Antibody Fv variants against a vertebrate cytochrome c oxidase subunit

The target is a vertebrate cytochrome c oxidase subunit: MAEDIKAKLENYRTAPFDARFPNQNQTRNCWSNYLDYHRCQKALDAKGVDNTPCDWYKRVYKSLCPMSWIEKWDDQREAGTFPGKI

The starting Fv, numbered sequentially along each chain: VH: QVQLVESGGGVVRPGRSLRLSCAASGFTLGQYDMNWVRQAPGKGLEWVAYIFSKFGITYYRDSVKGRFTISRDDSKNTLYLQMNSLRTEDTAVYYCARADFEFNPGNVPSDIMDVWGLGTTVTVSS VL: DIVMTQSPLSLSVTPGEPASISCRSSQSVVRTDGNSFLDWYLQKPGHSPQLLIYLASNRYSGVPDRFSGSGSGTEYTLKISRVEAEDVGVYYCMQDLETRYTFGQGTKLEIK

Predicted starting complex, target first:
């Protein structure tokens, strides 16, 4: 898993699509990358390895998601009311 | 055509093991979170286990934790449920279900199970 | 675990008449933003479950508008304005507020 994420970062491009959401639903793509960032951090932290490869997901969701959604979700995670599974 | 097909059910005695398979077609299994849900005879639905597709993080209901293992094989596009130390209360039809998201008009995400398999029957009897 | 309790457990309805199914949770399934994390599924005879309603009141894609959901806090209702033969099956409420999903015990809908 950590090796897979690092490989993805090495091959990162500004190319415009997620294979699950090719040119379809930007809301789903935004949400999925927000989740993946936090899941990635949890997974790498649990393994005791450097979690900076997860920053790829953060760069993606920051480009896709409205700032107001990010702020809401960050607040919800801090408050323990976030709806996503992490 | 998106489809899930379970197999591997059967009749076994308590304390034995079974491995259930869930073959996915029409989509890449490793791109979605996945669930197992069971239904005891004449009873309602009961969630069993969940796996995060990309990160292999798993969750279980308390009554199966330590006995059941959810896993997947991306090369076969197949989800598994390894069931050890089976008990009579594990008797059920077992469904695999694909997780996805829906959004209300306020853009609030909800986890849904949008694609379900046909189920495979596990009977644990002495 | 959040216990979901449905009533009635069985319902027999004349075609064309309304039906109403209740679901009560042992604790609130409402997040602080006011959204209710309560879904409804239908399991038709011989089939696997299918999603009808998410977030208490939102119809899933392809679900007829005769289905509606409502409620808040710990009490929720699924209504069918005019029951049709294809609506036969078992209806389940489910909370998805917590990681450990829990379902109600089901309500069997039959046609008279």
């Amino acid at each position: 898993m950590a090796e897979d994420i690092k490989a993805k970062l090495e091959n990162y491009r500004t190319a415009p699509f997620d294979a699950r959401f090719p040119n379809q639903n930007q809301t789903r793509n935004c949400w999925s990358n927000y989740l993946d960032y936090h899941r990635c951090q949890k997974a790498l932290d649990a393994k005791g390895v450097d979690n900076t490869p997860c920053d790829w997901y953060k760069r993606v969701y920051k480009s896709l998601c409205p700032m107001s959604w990010i702020e809401k979700w960050d607040d919800q995670r801090e408050a323990g009311t976030f709806p996503g599974k992490i | 055509q998106v489809q899930l097909v379970e197999s591997g059910g059967g009749v076994v005695r308590p304390g034995r093991s079974l491995r259930l398979s869930c073959a996915a077609s029409g989509f890449t299994l490793g791109q979605y979170d996945m669930n197992w849900v069971r239904q005891a005879p004449g009873k309602g639905l009961e969630w069993v286990a969940y796996i995060f597709s990309k990160f292999g993080i798993t969750y279980y209901r308390d009554s199966v934790k330590g006995r059941f293992t959810i896993s997947r094989d991306d090369s076969k596009n197949t989800l598994y449920l390894q069931m050890n130390s089976l008990r009579t209360e594990d008797t059920a039809v077992y469904y695999c279900a694909r997780a996805d998201f829906e959004f209300n008009p306020g853009n609030v995400p909800s986890d849904i199970m949008d694609v379900w398999g046909l189920g495979t029957t596990v009977t644990v009897s002495s | 675990d959040i216990v979901m309790t449905q009533s009635p457990l069985s319902l027999s309805v004349t075609p064309g008449e309304p039906a109403s199914i209740s679901c009560r949770s042992s604790q609130s399934v409402v997040r602080t933003d006011g959204n209710s994390f309560l879904d409804w599924y239908l399991q038709k005879p011989g089939h696997s479950p299918q999603l009808l309603i998410y977030l208490a009141s939102n119809r899933y894609s392809g679900v007829p508008d005769r289905f509606s959901g409502s409620g808040s806090g710990t009490e929720y209702t699924l209504k069918i304005s005019r029951v049709e033969a294809e609506d036969v099956g078992v209806y389940y409420c489910m909370q998805d507020l917590e990681t450990r999903y829990t379902f109600g015990q089901g309500t069997k809908l039959e046609i008279k």

Every structure and outcome here is a computed prediction, with no measured affinity behind it.

1. The first step puts asparagine in place of heavy Asp33 and aspartate in place of heavy Phe101. Asp33 forms a salt bridge with target Arg39, while Phe101 rests against target Trp31 and Leu35 and hydrogen-bonds through its backbone to target Arg28. Per the model, binding falls sharply from the start. The variant cannot be placed reliably, but it has presumably given up both a charge pair and a hydrophobic contact.

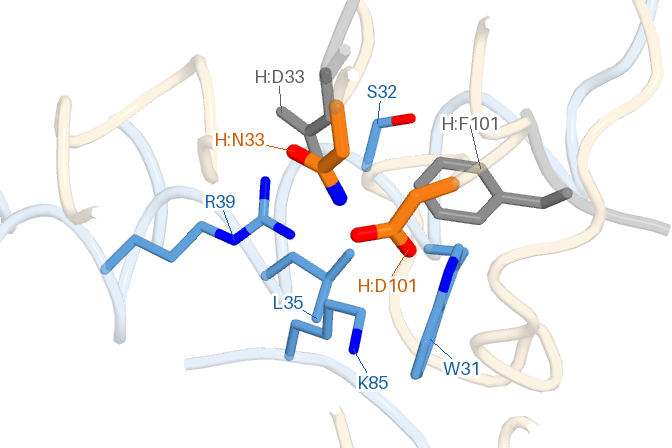
Asparagine at heavy 33 and aspartate at heavy 101, laid onto the earlier pose, with old side chains gray, new ones orange, and target Trp31, Leu35, Arg39 and Lys85 blue. The close-ups each come from a single predicted structure, whose polar contacts are dashed; a bond that most other predictions lack is treated as absent in the text.

2. At the same two positions, glutamate goes in place of heavy Asp33, the partner of target Arg39, and lysine in place of heavy Phe101, which covers target Trp31 and Leu35. With these mutations, the Fv is predicted to bind far less tightly. No dependable pose emerges. Since glutamate keeps the charge, suspicion falls on a lysine facing a nonpolar surface, though the pair does not separate the two effects.

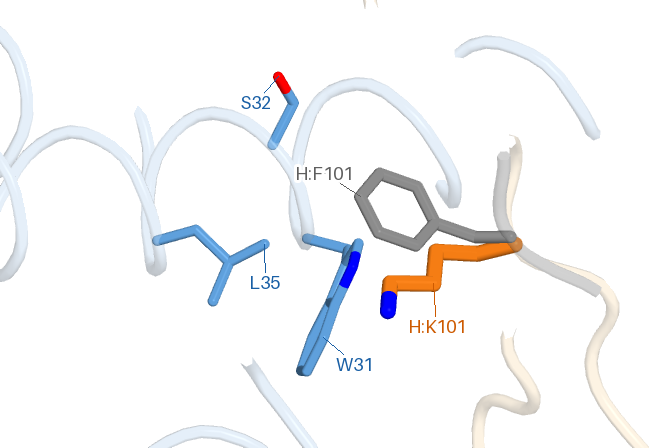
Lysine in place of heavy Phe101, beside target Trp31, Ser32 and Leu35.

3. Now aspartate goes in place of heavy Phe101 alone, removing the ring from target Trp31 and Leu35. The computed result is a large loss of binding relative to the start, again without a trustworthy pose. This mutation is therefore damaging by itself, probably because a short carboxylate cannot cover the hydrophobic patch and is costly to strip of water.

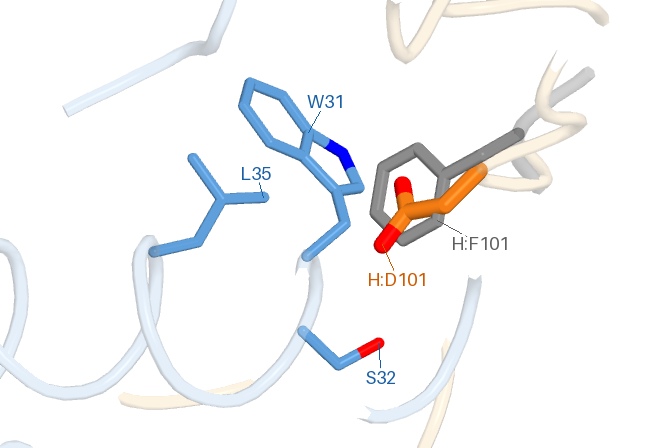
Aspartate in place of heavy Phe101, laid onto the earlier pose near target Trp31, Ser32 and Leu35.

4. Next is valine in place of heavy Phe103, whose ring lies across target Thr27, Arg28 and Trp31. The mutant is expected to bind less avidly than the start, which remains the best design so far. Its placement is uncertain, but valine is still hydrophobic, so the likely shortfall is in reach and flat surface.

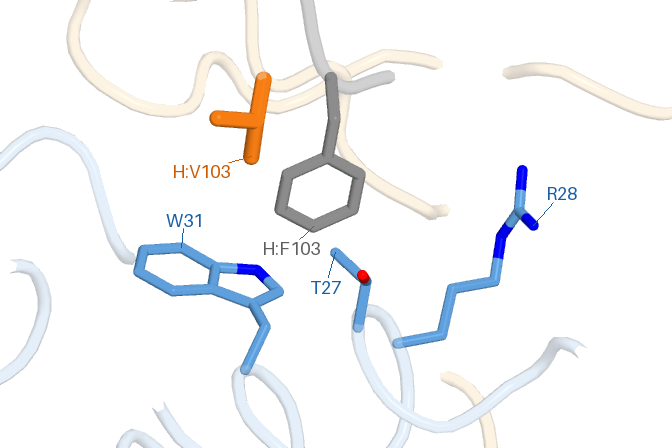
Valine in place of heavy Phe103, with target Thr27, Arg28 and Trp31.

5. This step puts glutamate in place of heavy Asp111, a CDR-H3 residue that only grazes target Lys85. Modelled binding moves upward, and the mutation is carried forward. Glu111 makes a salt bridge with that lysine, and heavy Ile57 comes to rest on target Lys42. The extra methylene plausibly brings the same negative charge within pairing distance.

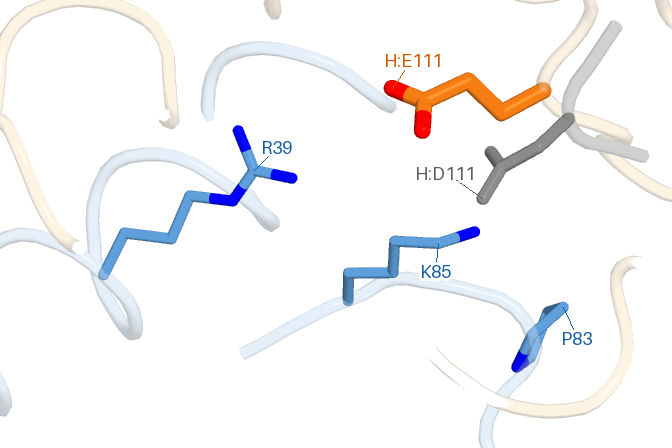
Glutamate in place of heavy Asp111, with target Arg39, Pro83 and Lys85.

6. Aspartate goes in place of heavy Tyr50, which leans on target Lys85, and valine in place of heavy Phe103, which covers target Thr27, Arg28 and Trp31. In the prediction, the Fv binds much less tightly than the best design so far. Asp50 finds no stable partner, and Val103 reaches only Thr27. Despite new contacts elsewhere, heavy Glu102 loses a salt bridge to target Arg28 and heavy Pro109 leaves target Pro83. Removing two rings probably loosens the packing on both the helical and loop parts of the site.

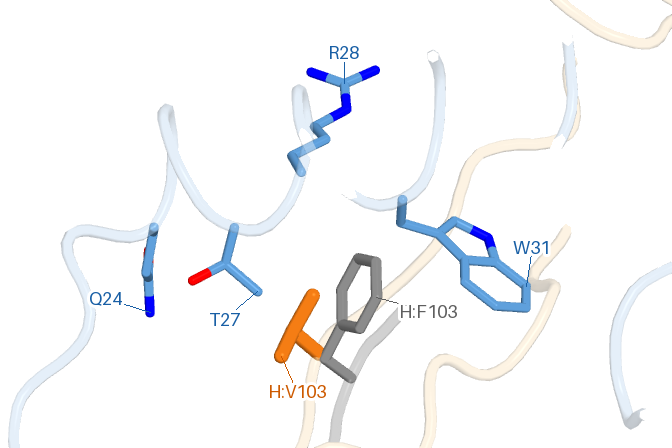
Valine in place of heavy Phe103, near target Gln24, Thr27, Arg28 and Trp31.

7. Here tryptophan goes in place of heavy Asp100, which is salt-bridged to target Arg28. For predicted binding, the result is rough parity with the best design so far, so aspartate stays. The indole lies against the same arginine, and that contact may roughly repay the lost charge pair, as aromatic faces often suit a guanidinium group.

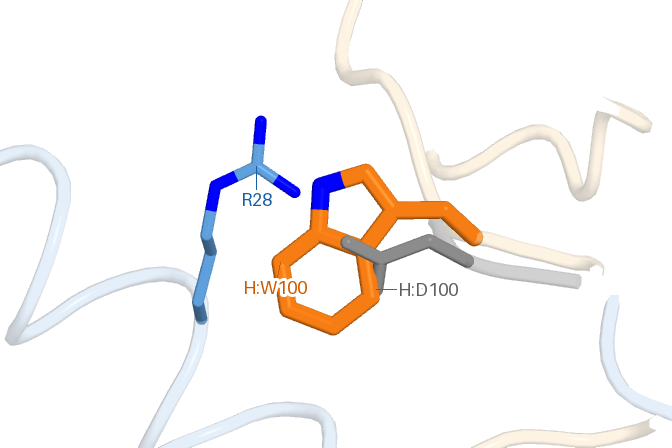
Tryptophan in place of heavy Asp100, beside target Arg28.

8. This step combines tyrosine in place of heavy Phe52 with tyrosine in place of light Arg31. Phe52 contacts target Arg39, Lys85 and Ile86, while Arg31 touches target Thr81 and hydrogen-bonds to the target backbone at Thr81 and Phe82. The mutant is expected to bind far less avidly and is set aside. There is no reliable pose to explain why. The added hydroxyl could crowd heavy 52, or a rigid ring at light 31 could miss the backbone bonds.

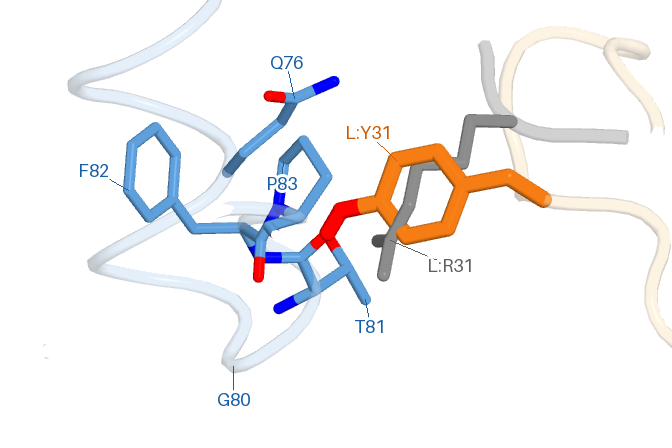
Tyrosine in place of light Arg31, with target Gln76, Thr81, Phe82 and Pro83.

9. Phenylalanine goes in place of light Tyr101, which both touches and hydrogen-bonds to target Lys85. Per the model, binding moves neither clearly up nor down, and tyrosine is retained. The ring still lies against the lysine without the hydrogen bond, and heavy Lys54 sits near the like charge of target Lys8. The hydroxyl seems to contribute little.

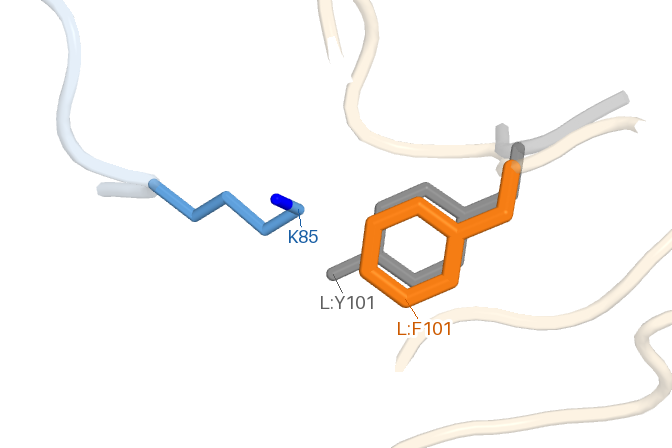
Phenylalanine in place of light Tyr101, beside target Lys85.

10. Valine goes in place of heavy Phe52, the ring against target Arg39, Lys85 and Ile86, and lysine in place of light Arg31, which bonds to the target backbone at Thr81 and Phe82. With this pair, the Fv is predicted to bind more tightly, and both mutations are kept. Lys31 preserves the arginine's contacts, while Val52 touches only Arg39. Heavy Phe55, Ile57 and Tyr59 pick up target Tyr12, Arg39 and Lys85 respectively, and light Thr32 leaves target Thr81. A smaller residue may let CDR-H2 settle closer, but neither mutation can be credited alone.

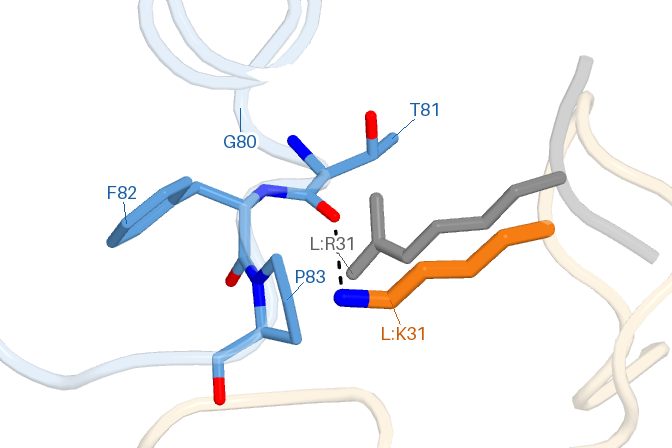
Lysine in place of light Arg31, with target Gly80, Thr81, Phe82 and Pro83.

11. Next come asparagine in place of light Lys31, which holds the target backbone at Thr81 and Phe82, and aspartate in place of light Tyr101, which hydrogen-bonds to target Lys85. The computed result is a gain in binding over the best design so far, and both are carried forward. Asn31 gives up Phe82 but bonds to both the backbone and side chain of Thr81, and Asp101 forms a salt bridge with Lys85. Either the amide's fit to the threonine or the added charge pair could be responsible.

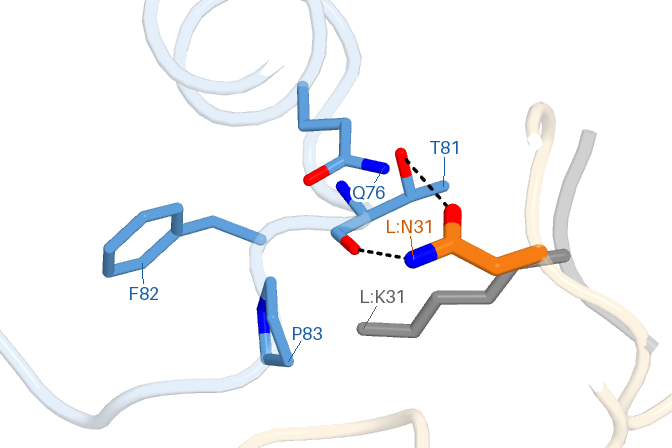
Asparagine in place of light Lys31, near target Gln76, Thr81, Phe82 and Pro83.

12. Isoleucine goes in place of heavy Phe101, now against target Trp31, Leu35 and Gly84, and glycine in place of heavy Asn107, which hydrogen-bonds to target Thr27 and touches target Trp69. The mutant is expected to bind less avidly and is dropped. Ile101 keeps the backbone bond to target Arg28 but otherwise meets only Trp31, and Gly107 hardly reaches Trp69. Heavy Tyr59 and light Asn31 also lose contacts. Thinner packing and a more flexible CDR-H3 are both plausible causes.

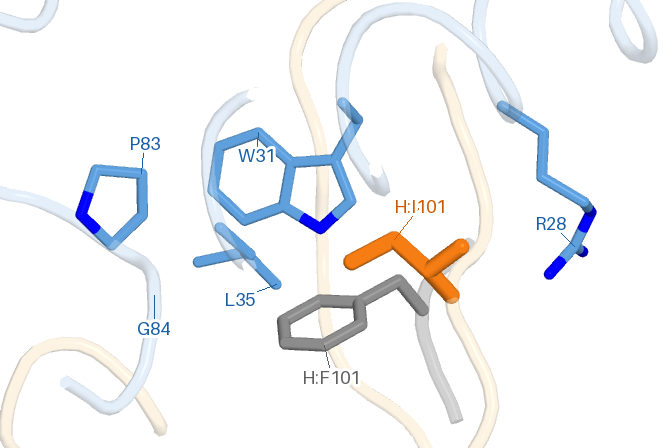
Isoleucine in place of heavy Phe101, with target Arg28, Trp31, Leu35 and Gly84.

13. This step puts tyrosine in place of heavy Phe103, over target Thr27, Arg28 and Trp31, and glutamine in place of light Thr99, which touches target Lys85 and bonds to it through its own backbone. Modelled binding moves downward, so neither is kept. Both new residues retain those contacts, and Gln99 adds a bond to the backbone of target Gly84. However, heavy Pro109 trades target Pro83 for Trp73, and light Asn31 loses its hydrogen bonds to target Thr81. The cost may therefore be indirect, through a shifted fit against the target's C-terminal loop.

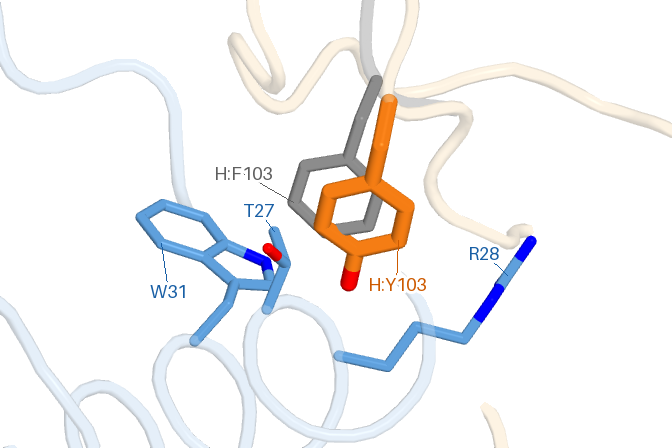
Tyrosine in place of heavy Phe103, beside target Thr27, Arg28 and Trp31.

14. Glutamine goes in place of heavy Tyr50, which lies against target Lys85, and tryptophan in place of light Asp101, which pairs with that lysine's charge. In the model, the Fv binds about as tightly as before, and the best design so far stands. Both new side chains touch Lys85, joined by heavy Trp47, while its salt bridges to light 101 and heavy Glu111 disappear. Packing around the long lysine side chain can apparently stand in for charge pairing.

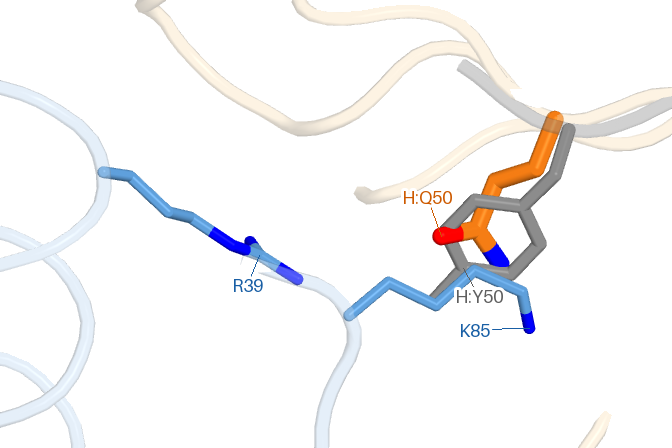
Glutamine in place of heavy Tyr50, with target Arg39 and Lys85.

15. Isoleucine goes in place of heavy Phe55, which nestles among target Asp36, Arg39, Cys40, Ala43 and Tyr57, and leucine in place of light Asn31, the hydrogen-bond partner of target Thr81. The predicted result is a large loss of binding, and the pair is discarded. Ile55 reaches only Arg39, which also loses its bond from heavy Ser53, and Leu31 touches Thr81 without bonding to it. An underfilled site and the missing polar contacts could each contribute.

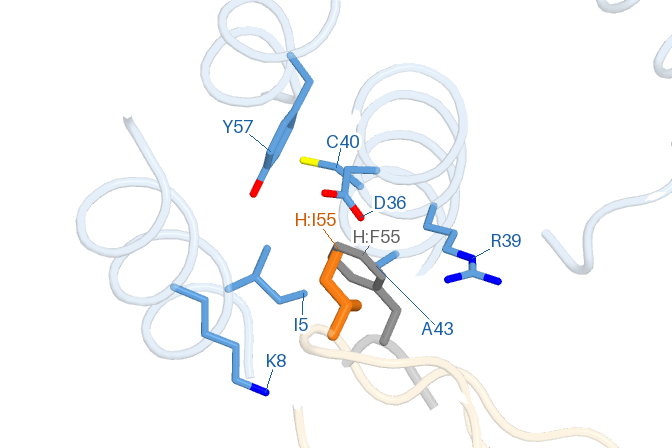
Isoleucine in place of heavy Phe55, among target Asp36, Arg39, Cys40, Ala43 and Tyr57.

16. Alanine goes in place of heavy Lys54, which forms a salt bridge with target Asp36. The mutant is expected to bind less avidly than the best design so far, so lysine stays. Ala54 merely brushes target Asp4 and Lys8, and heavy Ser53 loses its bond to target Arg39. The salt bridge probably outweighs any repulsion from target Lys8 and may help position CDR-H2.

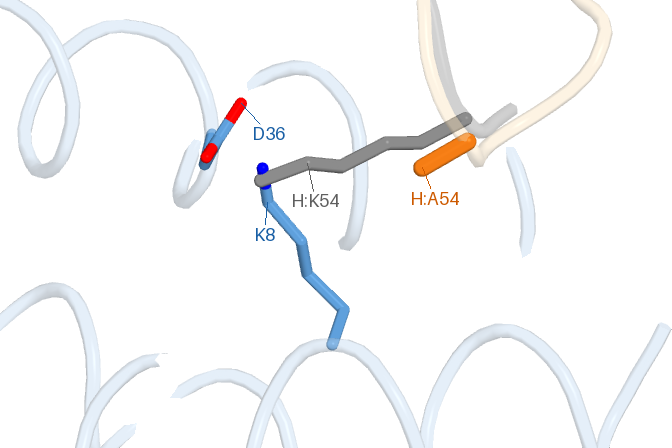
Alanine in place of heavy Lys54, with target Lys8 and Asp36.

The best design overall comes from step 11. It differs from the start by heavy Val52 and Glu111 and light Asn31 and Asp101, has a confidently modelled interface, and is predicted to bind far better.

Its sequence: VH: QVQLVESGGGVVRPGRSLRLSCAASGFTLGQYDMNWVRQAPGKGLEWVAYIVSKFGITYYRDSVKGRFTISRDDSKNTLYLQMNSLRTEDTAVYYCARADFEFNPGNVPSEIMDVWGLGTTVTVSS VL: DIVMTQSPLSLSVTPGEPASISCRSSQSVVNTDGNSFLDWYLQKPGHSPQLLIYLASNRYSGVPDRFSGSGSGTEYTLKISRVEAEDVGVYYCMQDLETRDTFGQGTKLEIK

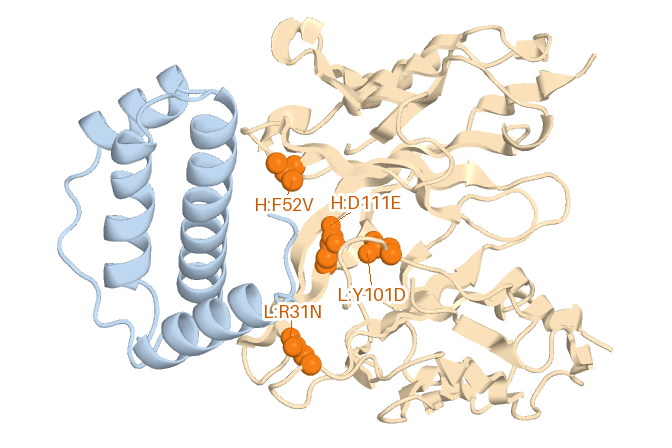
The whole final complex, with the target pale blue, the Fv pale orange and side chains that differ from the start as orange spheres.

On the target's helices, the predictions favor phenylalanine at heavy 101 and 103, around target Trp31, where single mutations show the cost of losing either ring. They also favor heavy Phe55 beside target Cys40 and Tyr57, though that evidence comes from a paired change. Complementary charges border this packing: heavy Lys54 meets target Asp36, heavy Asp33 meets target Arg39, and heavy Asp100 meets target Arg28, where tryptophan does about as well. A compact valine suffices at heavy 52.

On the target's C-terminal loop, the predictions favor surrounding Lys85, with a glutamate long enough to reach it from heavy 111 and an acid at light 101, although aromatic packing can substitute. Light 31 seems best served by a hydrogen-bond donor that fits target Thr81, such as asparagine. The predictions argue against charge at heavy 101, smaller side chains in place of those phenylalanines, removal of heavy Lys54, and changes that break the hydrogen bonds to target Thr81.